# Nanobody mutations at the surface of a putative quinol monooxygenase

The nanobody covered a patch of helices and adjoining loops on its target, a putative quinol monooxygenase from Actinomycetes. The patch combined hydrophobic side chains, charged residues and exposed backbone. All structures and outcomes here came from computation, and none was measured in the lab.

Target sequence: MSYVVRATWTSTADSVDVIGEVLRELAPLSRQEPGNELYVVHQEPNQPLVFHLFEVYTDEEAYRAHGESDHFQRLAVEKAIPILKSREREFHLTLDF

Starting nanobody: QVQLQESGGGLVQPGGSLRLSCIASGRTSGITQLGWFRQVPGKERTFVSGIIARNDDTYYVNSVKGRFTISRDRAKNTVYLQMNSLKPEDTAVYYCAAYIVEPERRYWGQGTQVTVSS

Structure prediction before any mutation:
């Protein structure tokens, strides 16, 4: 059973390039975390200011470790999150089918 | 409880310069980013420039790169925005902003008007 995070980062026309640059660096670093199973940044074709993050971790403790990591603190907490228009997260568990 | 006070706005001709100042007071030790946003009437506040509190790294929206410079004086708890080569599209109310992680919260100053007009 894995821990699923669905995040939505909404930028503005002025911030979108900064947010994109952050995610370009953050995604590969997040994928290298021992507890990360998947990290996919995606967008609807007609919504270029909205970034969707589909993230899977081995458990909730691995997700907390992601939030405490140096790369998340430096790139997301210090740089991107303060300038987002909005940030939303949903938490789910995988089913063993 | 962070209080922010901007100053330095005014009327200037295209190509001119202004320097904005923002003094931070209150519980400033938790601030992770200081920065500037701007707002045109009828629109949302939008990002202009930020400075990372830990290491003073700076970054800018593309439309102001090369023209605006953010800096700070740690001893005076003051952040500055030097605005050069001003254009009419820079006309806005400029807000100083402080971001705190725990709890996640953004604090605003009252704003200072910048008007670029011939």
């Amino acid at each position: 059973m894995s821990y699923v995070v669905r995040a939505t980062w909404t930028s503005t026309a002025d911030s979108v390039d900064v947010i994109g640059e952050v995610l370009r660096e953050l995604a590969p670093l997040s994928r290298q975390e021992p507890g990360n199973e998947l990290y996919v940044v995606h967008q609807e074709p007609n919504q270029p200011l909205v970034f969707h993050l589909f993230e899977v971790y081995t458990d909730e403790e691995a997700y907390r470790a992601h939030g405490e990591s140096d790369h998340f603190q430096r790139l997301a907490v210090e740089k991107a999150i303060p300038i987002l228009k909005s940030r939303e997260r949903e938490f789910h568990l995988t089913l063993d089918f | 409880q962070v209080q922010l006070q901007e100053s330095g706005g005014g009327l200037v001709q295209p190509g001119g310069s202004l320097r904005l100042s923002c003094i931070a007071s209150g519980r400033t030790s938790g601030i992770t980013q200081l920065g500037w946003f701007r707002q045109v009437p009828g629109k949302e506040r939008t990002f202009v420039s930020g400075i990372i509190a830990r290491n003073d790294d700076t970054y800018y929206v593309n439309s102001v790169k090369g023209r605006f410079t953010i800096s700070r004086d740690r001893a005076k708890n003051t952040v500055y925005l030097q605005m050069n080569s001003l254009k009419p599209e820079d006309t806005a109310v400029y807000y100083c902003a402080a971001y705190i992680v725990e709890p996640e919260r953004r604090y605003w100053g009252q704003g200072t008007q910048v008007t670029v007009s011939s």

Numbering runs sequentially along each chain and follows no antibody scheme. Mutations were always in the nanobody, and their contact partners belonged to the target. Each trial was built on and compared with the template, meaning the best design so far.

## Trial 1: Tyr99Trp

Tyr99 in CDR3 lay against the target's Ile81 and Pro82. Replacing it with tryptophan was predicted to be harmful. No reliable pose emerged, perhaps because the larger ring system fitted that loop poorly.

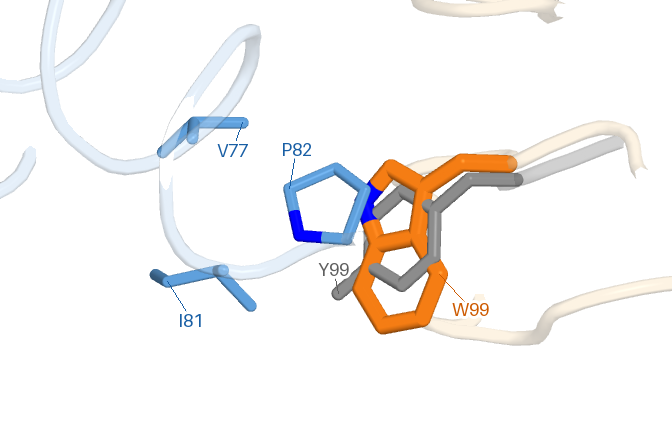
Tyr99Trp beside target Val77, Ile81 and Pro82, with the old side chain gray, the new one orange and target residues blue. Each close-up shows one of several predicted models, with close polar atoms joined by dashes; the text goes by what most predictions agree on, which may be fewer bonds.

## Trial 2: Arg54Met, Glu104Asn, Arg106Leu

Arg54 in CDR2 formed a salt bridge with the target's Glu78. In CDR3, Glu104 paired with Arg87, and Arg106 hydrogen-bonded to the backbone of Pro82 and Leu84. The calculation strongly disfavored the triple mutant and could not place it confidently. Losing three polar anchors probably explained this, though their shares were unknown.

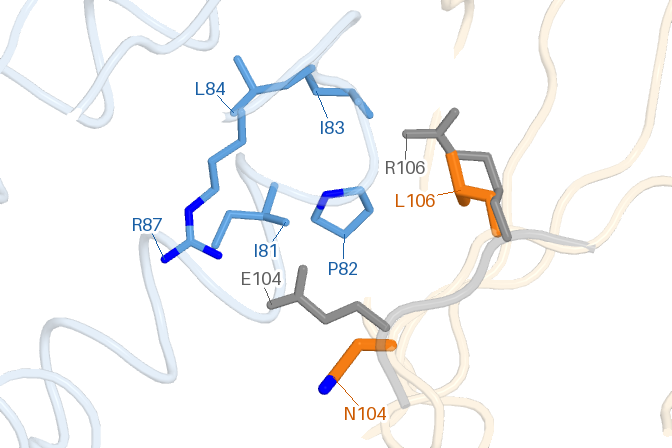
Glu104Asn and Arg106Leu, overlaid on the template's pose, near target Pro82, Leu84 and Arg87.

## Trial 3: Tyr99Pro

Proline replaced the ring resting on the target's Ile81 and Pro82. The predicted effect was strongly negative, with no dependable pose. Proline offers little reach and restricts the backbone, so it may have both removed the contact and distorted CDR3.

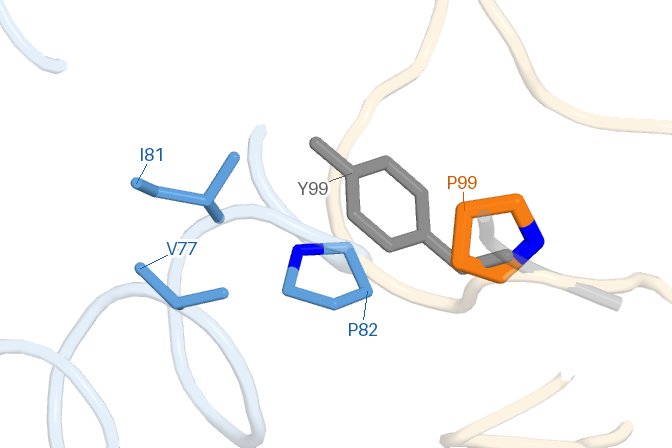
Tyr99Pro, overlaid on the template's pose, near target Val77, Ile81 and Pro82.

## Trial 4: Tyr99Leu

Leucine put a branched aliphatic group where Tyr99 met the target's Ile81 and Pro82. This was expected to hurt badly, and the binding mode became uncertain. Hydrophobicity alone seemed insufficient, perhaps because a flat aromatic face fits better against a proline ring.

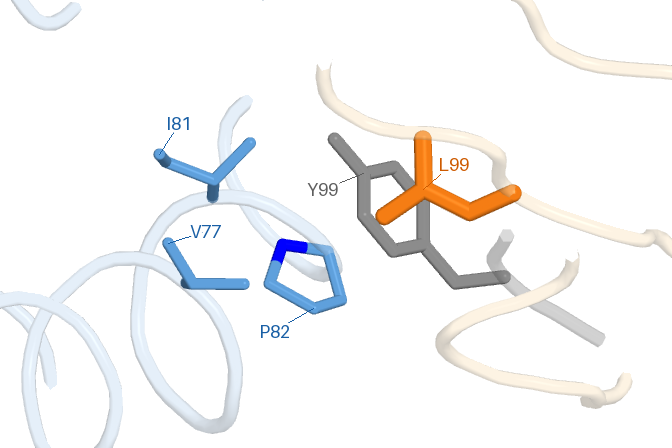
Tyr99Leu beside target Val77, Ile81 and Pro82.

## Trial 5: Gln33Phe

Gln33 in CDR1 hydrogen-bonded to the target backbone at Glu78 and Lys79 and touched Pro82. With phenylalanine there, the modelled interaction got much stronger, and this became the template. The ring gave up the hydrogen bonds but covered both Pro82 and Ile83. Burying more of that nonpolar loop likely outweighed the loss.

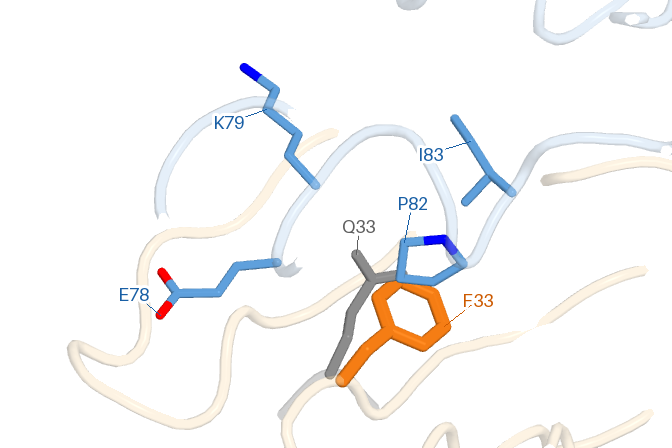
Gln33Phe among target Glu78, Lys79, Pro82 and Ile83.

## Trial 6: Tyr99Phe

This mutation removed the hydroxyl from the ring lying on the target's Ile81 and Pro82. It was predicted to be harmless but no improvement, so the template stayed. Phe99 kept both contacts, suggesting that the ring did the work.

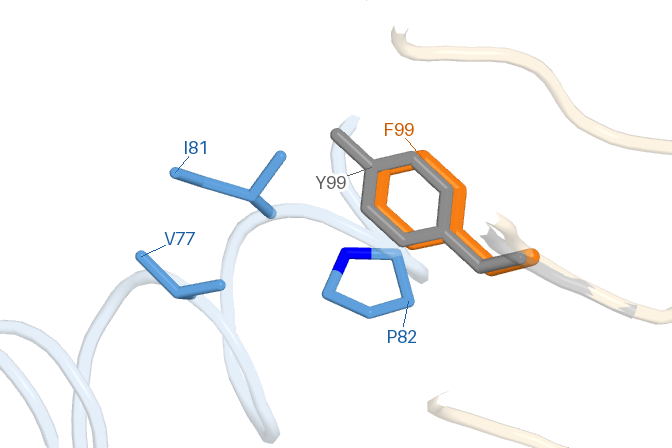
Tyr99Phe beside target Val77, Ile81 and Pro82.

## Trial 7: Phe33Arg

Phe33, which covered the target's Pro82 and Ile83, became arginine. The calculation heavily disfavored this and gave no trustworthy pose. A long, charged side chain was probably hard to accommodate against that nonpolar surface.

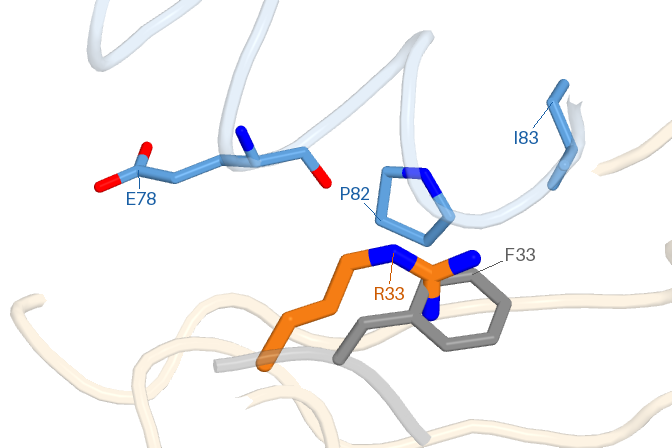
Phe33Arg near target Glu78, Pro82 and Ile83.

## Trial 8: Phe33Ile

Isoleucine was next to replace the ring on the target's Pro82 and Ile83. The predicted effect was sharply negative, and the pose was unresolved. Isoleucine has neither phenylalanine's flat face nor glutamine's hydrogen-bonding amide, which may have left it without a useful grip.

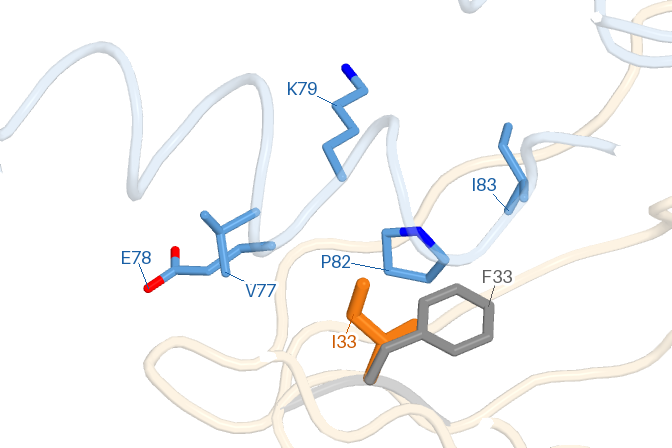
Phe33Ile, overlaid on the template's pose, near target Glu78, Lys79, Pro82 and Ile83.

## Trial 9: Tyr59Leu

Tyr59 in CDR2 touched the target's Val18, Lys79 and Ile83 and hydrogen-bonded to the Lys79 backbone. Leucine weakened the modelled interaction. It kept only the packing against Lys79, and the nanobody's framework Phe37 also lost touch with Ile83. Leucine seemed too short to span the site and could not supply the hydrogen bond.

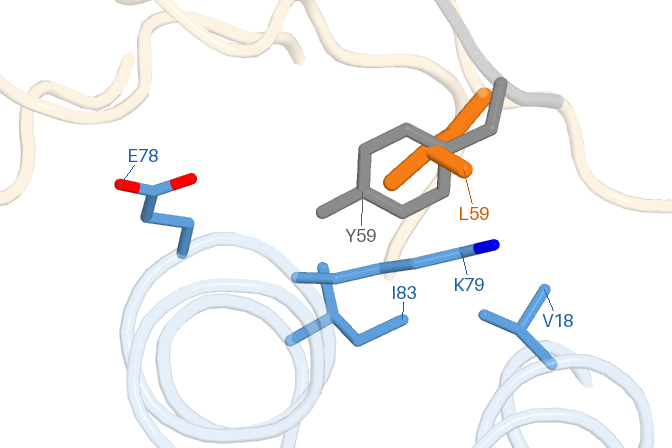
Tyr59Leu near target Val18, Lys79 and Ile83.

## Trial 10: Ile52Gln

Ile52 in CDR2 rested against the target's Glu78 and Lys79. Swapping it for glutamine was expected to hurt. Gln52 kept Lys79, lost Glu78 and hydrogen-bonded to the Arg74 backbone, while the nanobody's Arg54 gained contacts with Asp70 and Arg74. These additions apparently did not make up for isoleucine's fit against the carbon stems of the two charged residues.

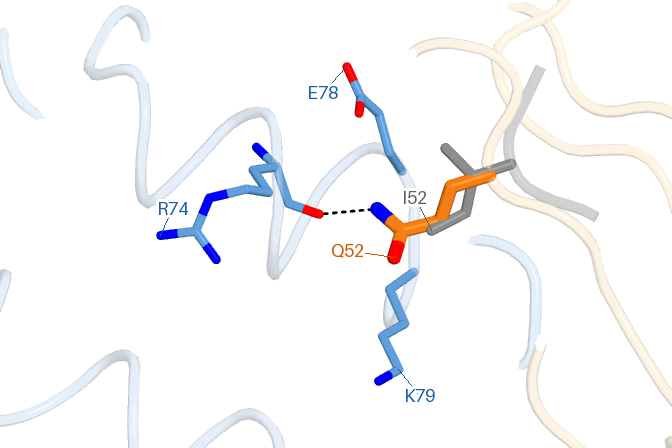
Ile52Gln near target Arg74, Glu78 and Lys79.

## Trial 11: Phe33Lys, Glu104Asp, Arg106Leu

In the template, Phe33 covered the target's Pro82 and Ile83, Glu104 paired with Arg87, and Arg106 bonded to the backbone of Ile81, Pro82 and Leu84. Changing all three was predicted to be very harmful, and no convincing pose remained. Lysine echoed the earlier arginine at position 33, but the shorter acid or the lost backbone bonds could also have been responsible.

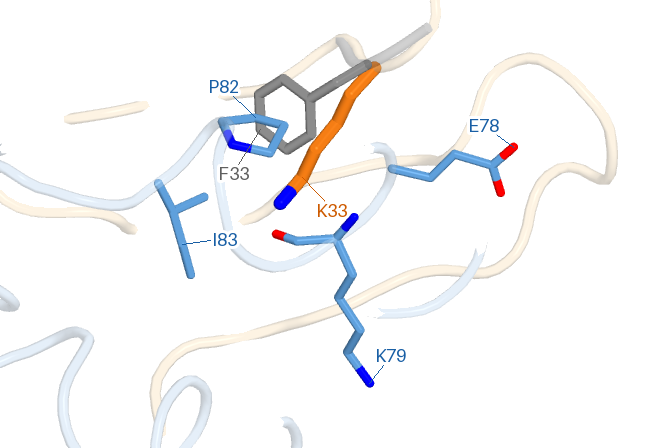
Phe33Lys, overlaid on the template's pose, near target Glu78, Lys79, Pro82 and Ile83.

## Trial 12: Thr32Val

Thr32 in CDR1 only grazed the target's Glu78. Valine, similar in shape but lacking the hydroxyl, was favored by the calculation and entered the template. Val32 brushed Val77 as well as Glu78, but such light contacts did not really explain the gain.

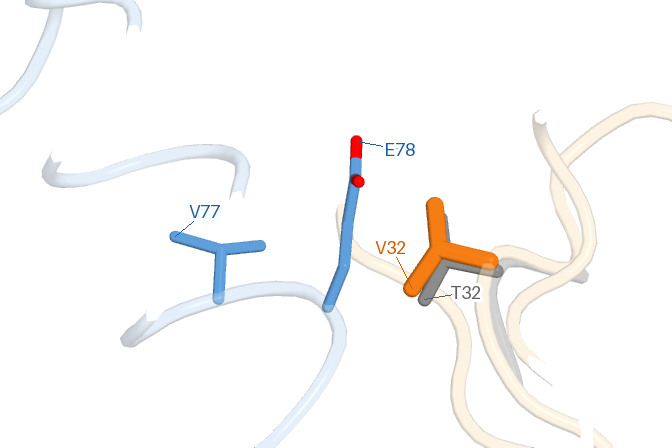
Thr32Val beside target Val77 and Glu78.

## Trial 13: Tyr59Arg

Arginine replaced the tyrosine that spanned the target's Val18, Lys79 and Ile83 and bonded to the Lys79 backbone. The modelled interaction got much weaker. Arg59 kept the hydrogen bond but none of the packing, so the ring probably mattered in its own right. Elsewhere, the nanobody's Thr46 lost Asp14 and Ile52 lost Lys79, and new contacts from Val32, Glu104 and Arg106 did not compensate.

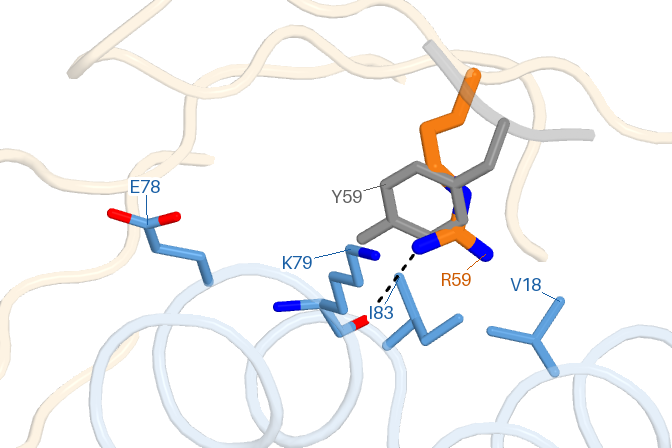
Tyr59Arg near target Val18, Lys79 and Ile83.

## Trial 14: Tyr99Phe

Tyr99 still lay on the target's Ile81 and Pro82 when phenylalanine was tried with Val32 present. The predicted effect was neutral, and the template was retained. Both contacts persisted, again suggesting that the hydroxyl was dispensable.

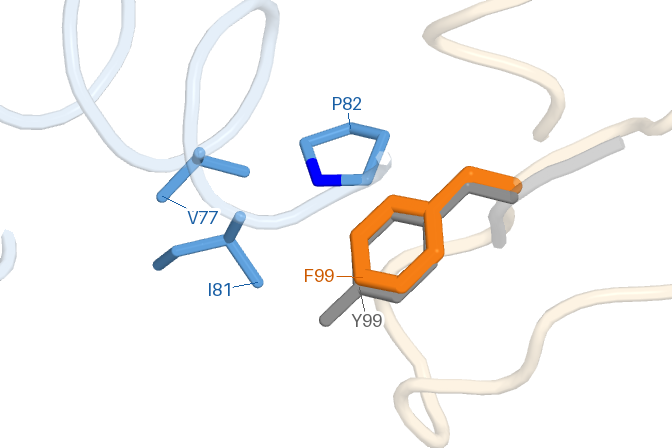
Tyr99Phe next to target Val77, Ile81 and Pro82.

## Trial 15: Ile52Phe, Tyr59Phe, Tyr99Glu

Ile52 touched the target's Glu78 and Lys79, Tyr59 spanned Val18, Lys79 and Ile83, and Tyr99 covered Ile81 and Pro82. Together, the mutations were expected to hurt severely, and the complex could not be modelled with confidence. A charge at position 99 was a plausible cause, but added bulk at 52 and the missing hydroxyl at 59 could not be excluded.

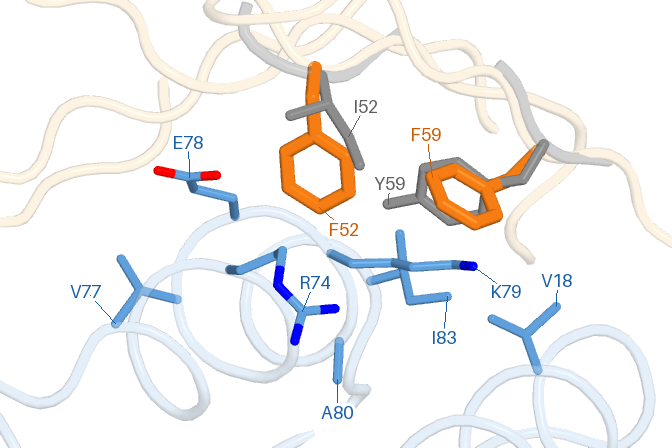
Ile52Phe and Tyr59Phe, overlaid on the template's pose, near target Val18, Glu78, Lys79 and Ile83.

## Trial 16: Phe33Asn, Tyr99Phe, Val101Tyr

Phe33 covered the target's Pro82 and Ile83, Tyr99 lay on Ile81 and Pro82, and Val101 in CDR3 had only a glancing contact with Val77. The combination was predicted to be helpful, and all three mutations were carried forward.

Asn33 hydrogen-bonded to the Glu78 backbone and touched Pro82, much as the original glutamine had. Phe99 kept its contacts, and Tyr101 settled against Val77. The nanobody's Phe47 also reached Ser15, and Glu104 added a salt bridge to Arg89. Since Tyr99Phe alone had been neutral, the gain likely involved positions 33 or 101, but their effects were not separated.

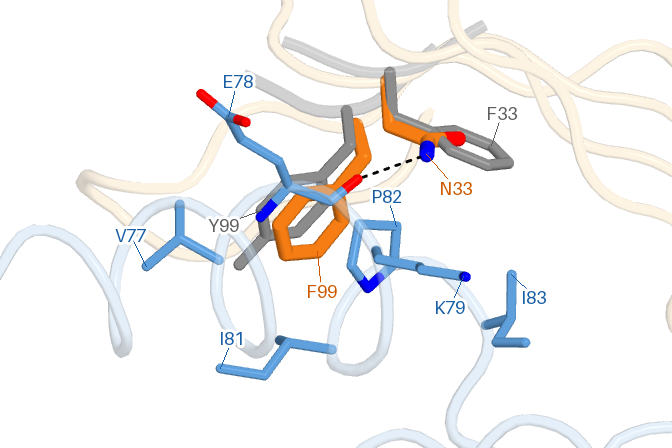
Phe33Asn and Tyr99Phe among target Val77, Glu78, Ile81 and Pro82.

## Trial 17: Ile52Pro, Phe99Trp, Tyr101Gly

Ile52 rested on the target's Glu78 and Lys79, Phe99 on Ile81 and Pro82, and Tyr101 on Val77. This set had a large negative predicted effect. Trp99 kept both partners, but Pro52 only skimmed Glu78 and Gly101 made no lasting contact. The nanobody lost its Thr46 hydrogen bond to Asp14 and its Glu104 bridge to Arg89, while gaining bridges from Arg54 to Asp70 and Asp57 to Lys79. Reduced packing probably contributed, though no single mutation could be blamed.

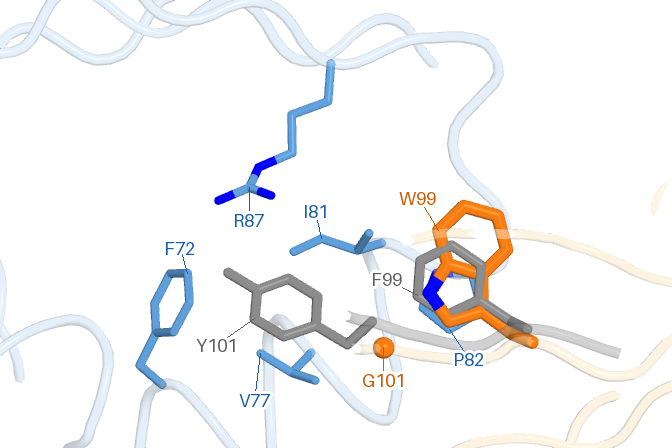
Phe99Trp and Tyr101Gly near target Val77, Ile81 and Pro82.

## Trial 18: Tyr59Trp

Tryptophan enlarged the ring that touched the target's Val18, Lys79 and Ile83 and bonded to the Lys79 backbone. It was strongly disfavored by the calculation. Trp59 still met Val18 and Lys79 but lost Ile83 and the hydrogen bond, and the nanobody's Phe47 lost Ser15. The site seemed to need tyrosine's particular shape and hydroxyl position.

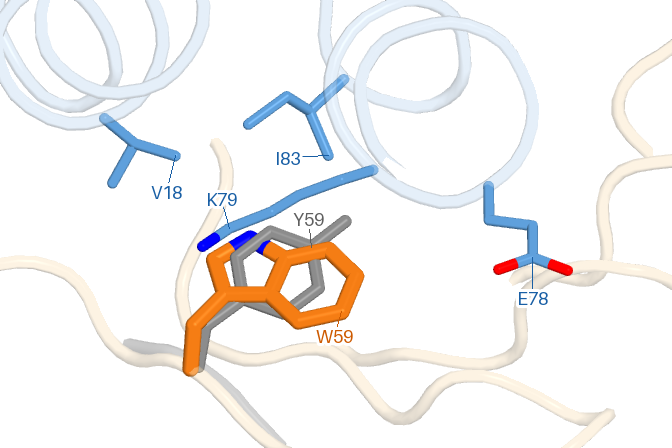
Tyr59Trp near target Val18, Lys79 and Ile83.

## Trial 19: Phe99Tyr

This restored the hydroxyl to the ring on the target's Ile81 and Pro82. The modelled interaction was essentially unchanged, and the template kept Phe99. Tyrosine made the same contacts, so the two rings again appeared interchangeable.

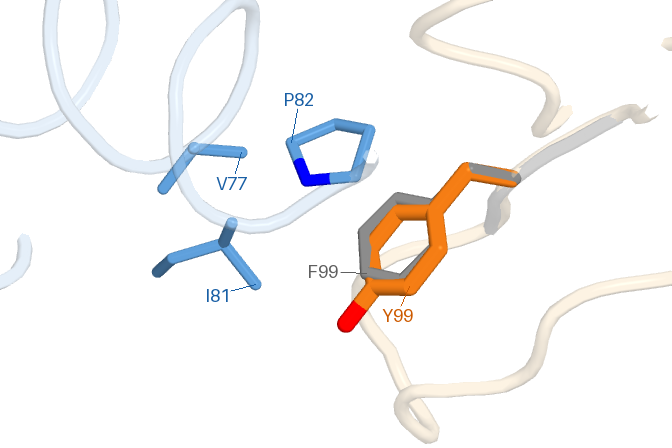
Phe99Tyr beside target Val77, Ile81 and Pro82.

## What the target wanted from a binder

The best design came from trial 16 and differed from the start by Thr32Val, Gln33Asn, Tyr99Phe and Val101Tyr. Its predicted binding was much stronger, and its interface was confidently modelled.

Final nanobody: QVQLQESGGGLVQPGGSLRLSCIASGRTSGIVNLGWFRQVPGKERTFVSGIIARNDDTYYVNSVKGRFTISRDRAKNTVYLQMNSLKPEDTAVYYCAAFIYEPERRYWGQGTQVTVSS

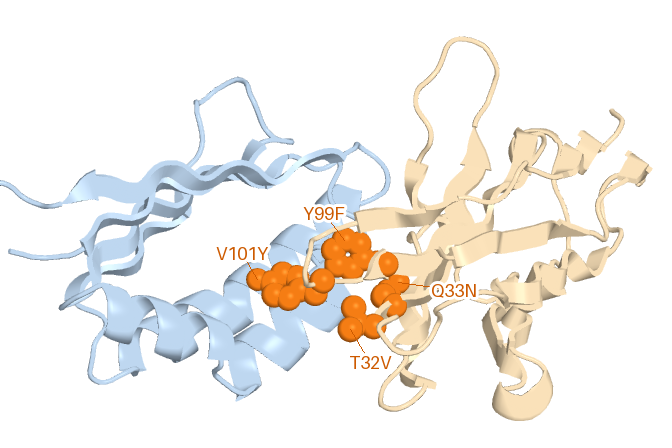
The final complex, with the target pale blue, the nanobody pale orange and side chains that differ from the start as orange spheres.

The predictions favored close coverage of the target's Ile81, Pro82 and Ile83 and the helix before them. On the nanobody, that meant phenylalanine or tyrosine at 99, tyrosine at 59, isoleucine at 52 and valine at 32, with framework Phe37 and Phe47 against Ile83. Position 33 accepted either a phenyl ring or an amide bonded to the target backbone. Phenylalanine beat glutamine directly, whereas asparagine was favored only as part of a set that included Tyr101 against Val77.

Polar contacts surrounded this core. The nanobody's Arg54 paired with Glu78, Glu104 paired with Arg87 and Arg89, and Arg106 held the loop backbone. These looked worth keeping, although they were only mutated in groups. Untested framework contacts linked Glu44 to the target's Lys85, Thr46 and Val61 to Asp14, and Asn62 to Asp17.

The calculations argued against arginine or isoleucine at 33, tryptophan, leucine or proline at 99, and every replacement tried at 52 or 59. They also gave no support to trading close packing for extra salt bridges, since each variant that did so was predicted to bind more weakly.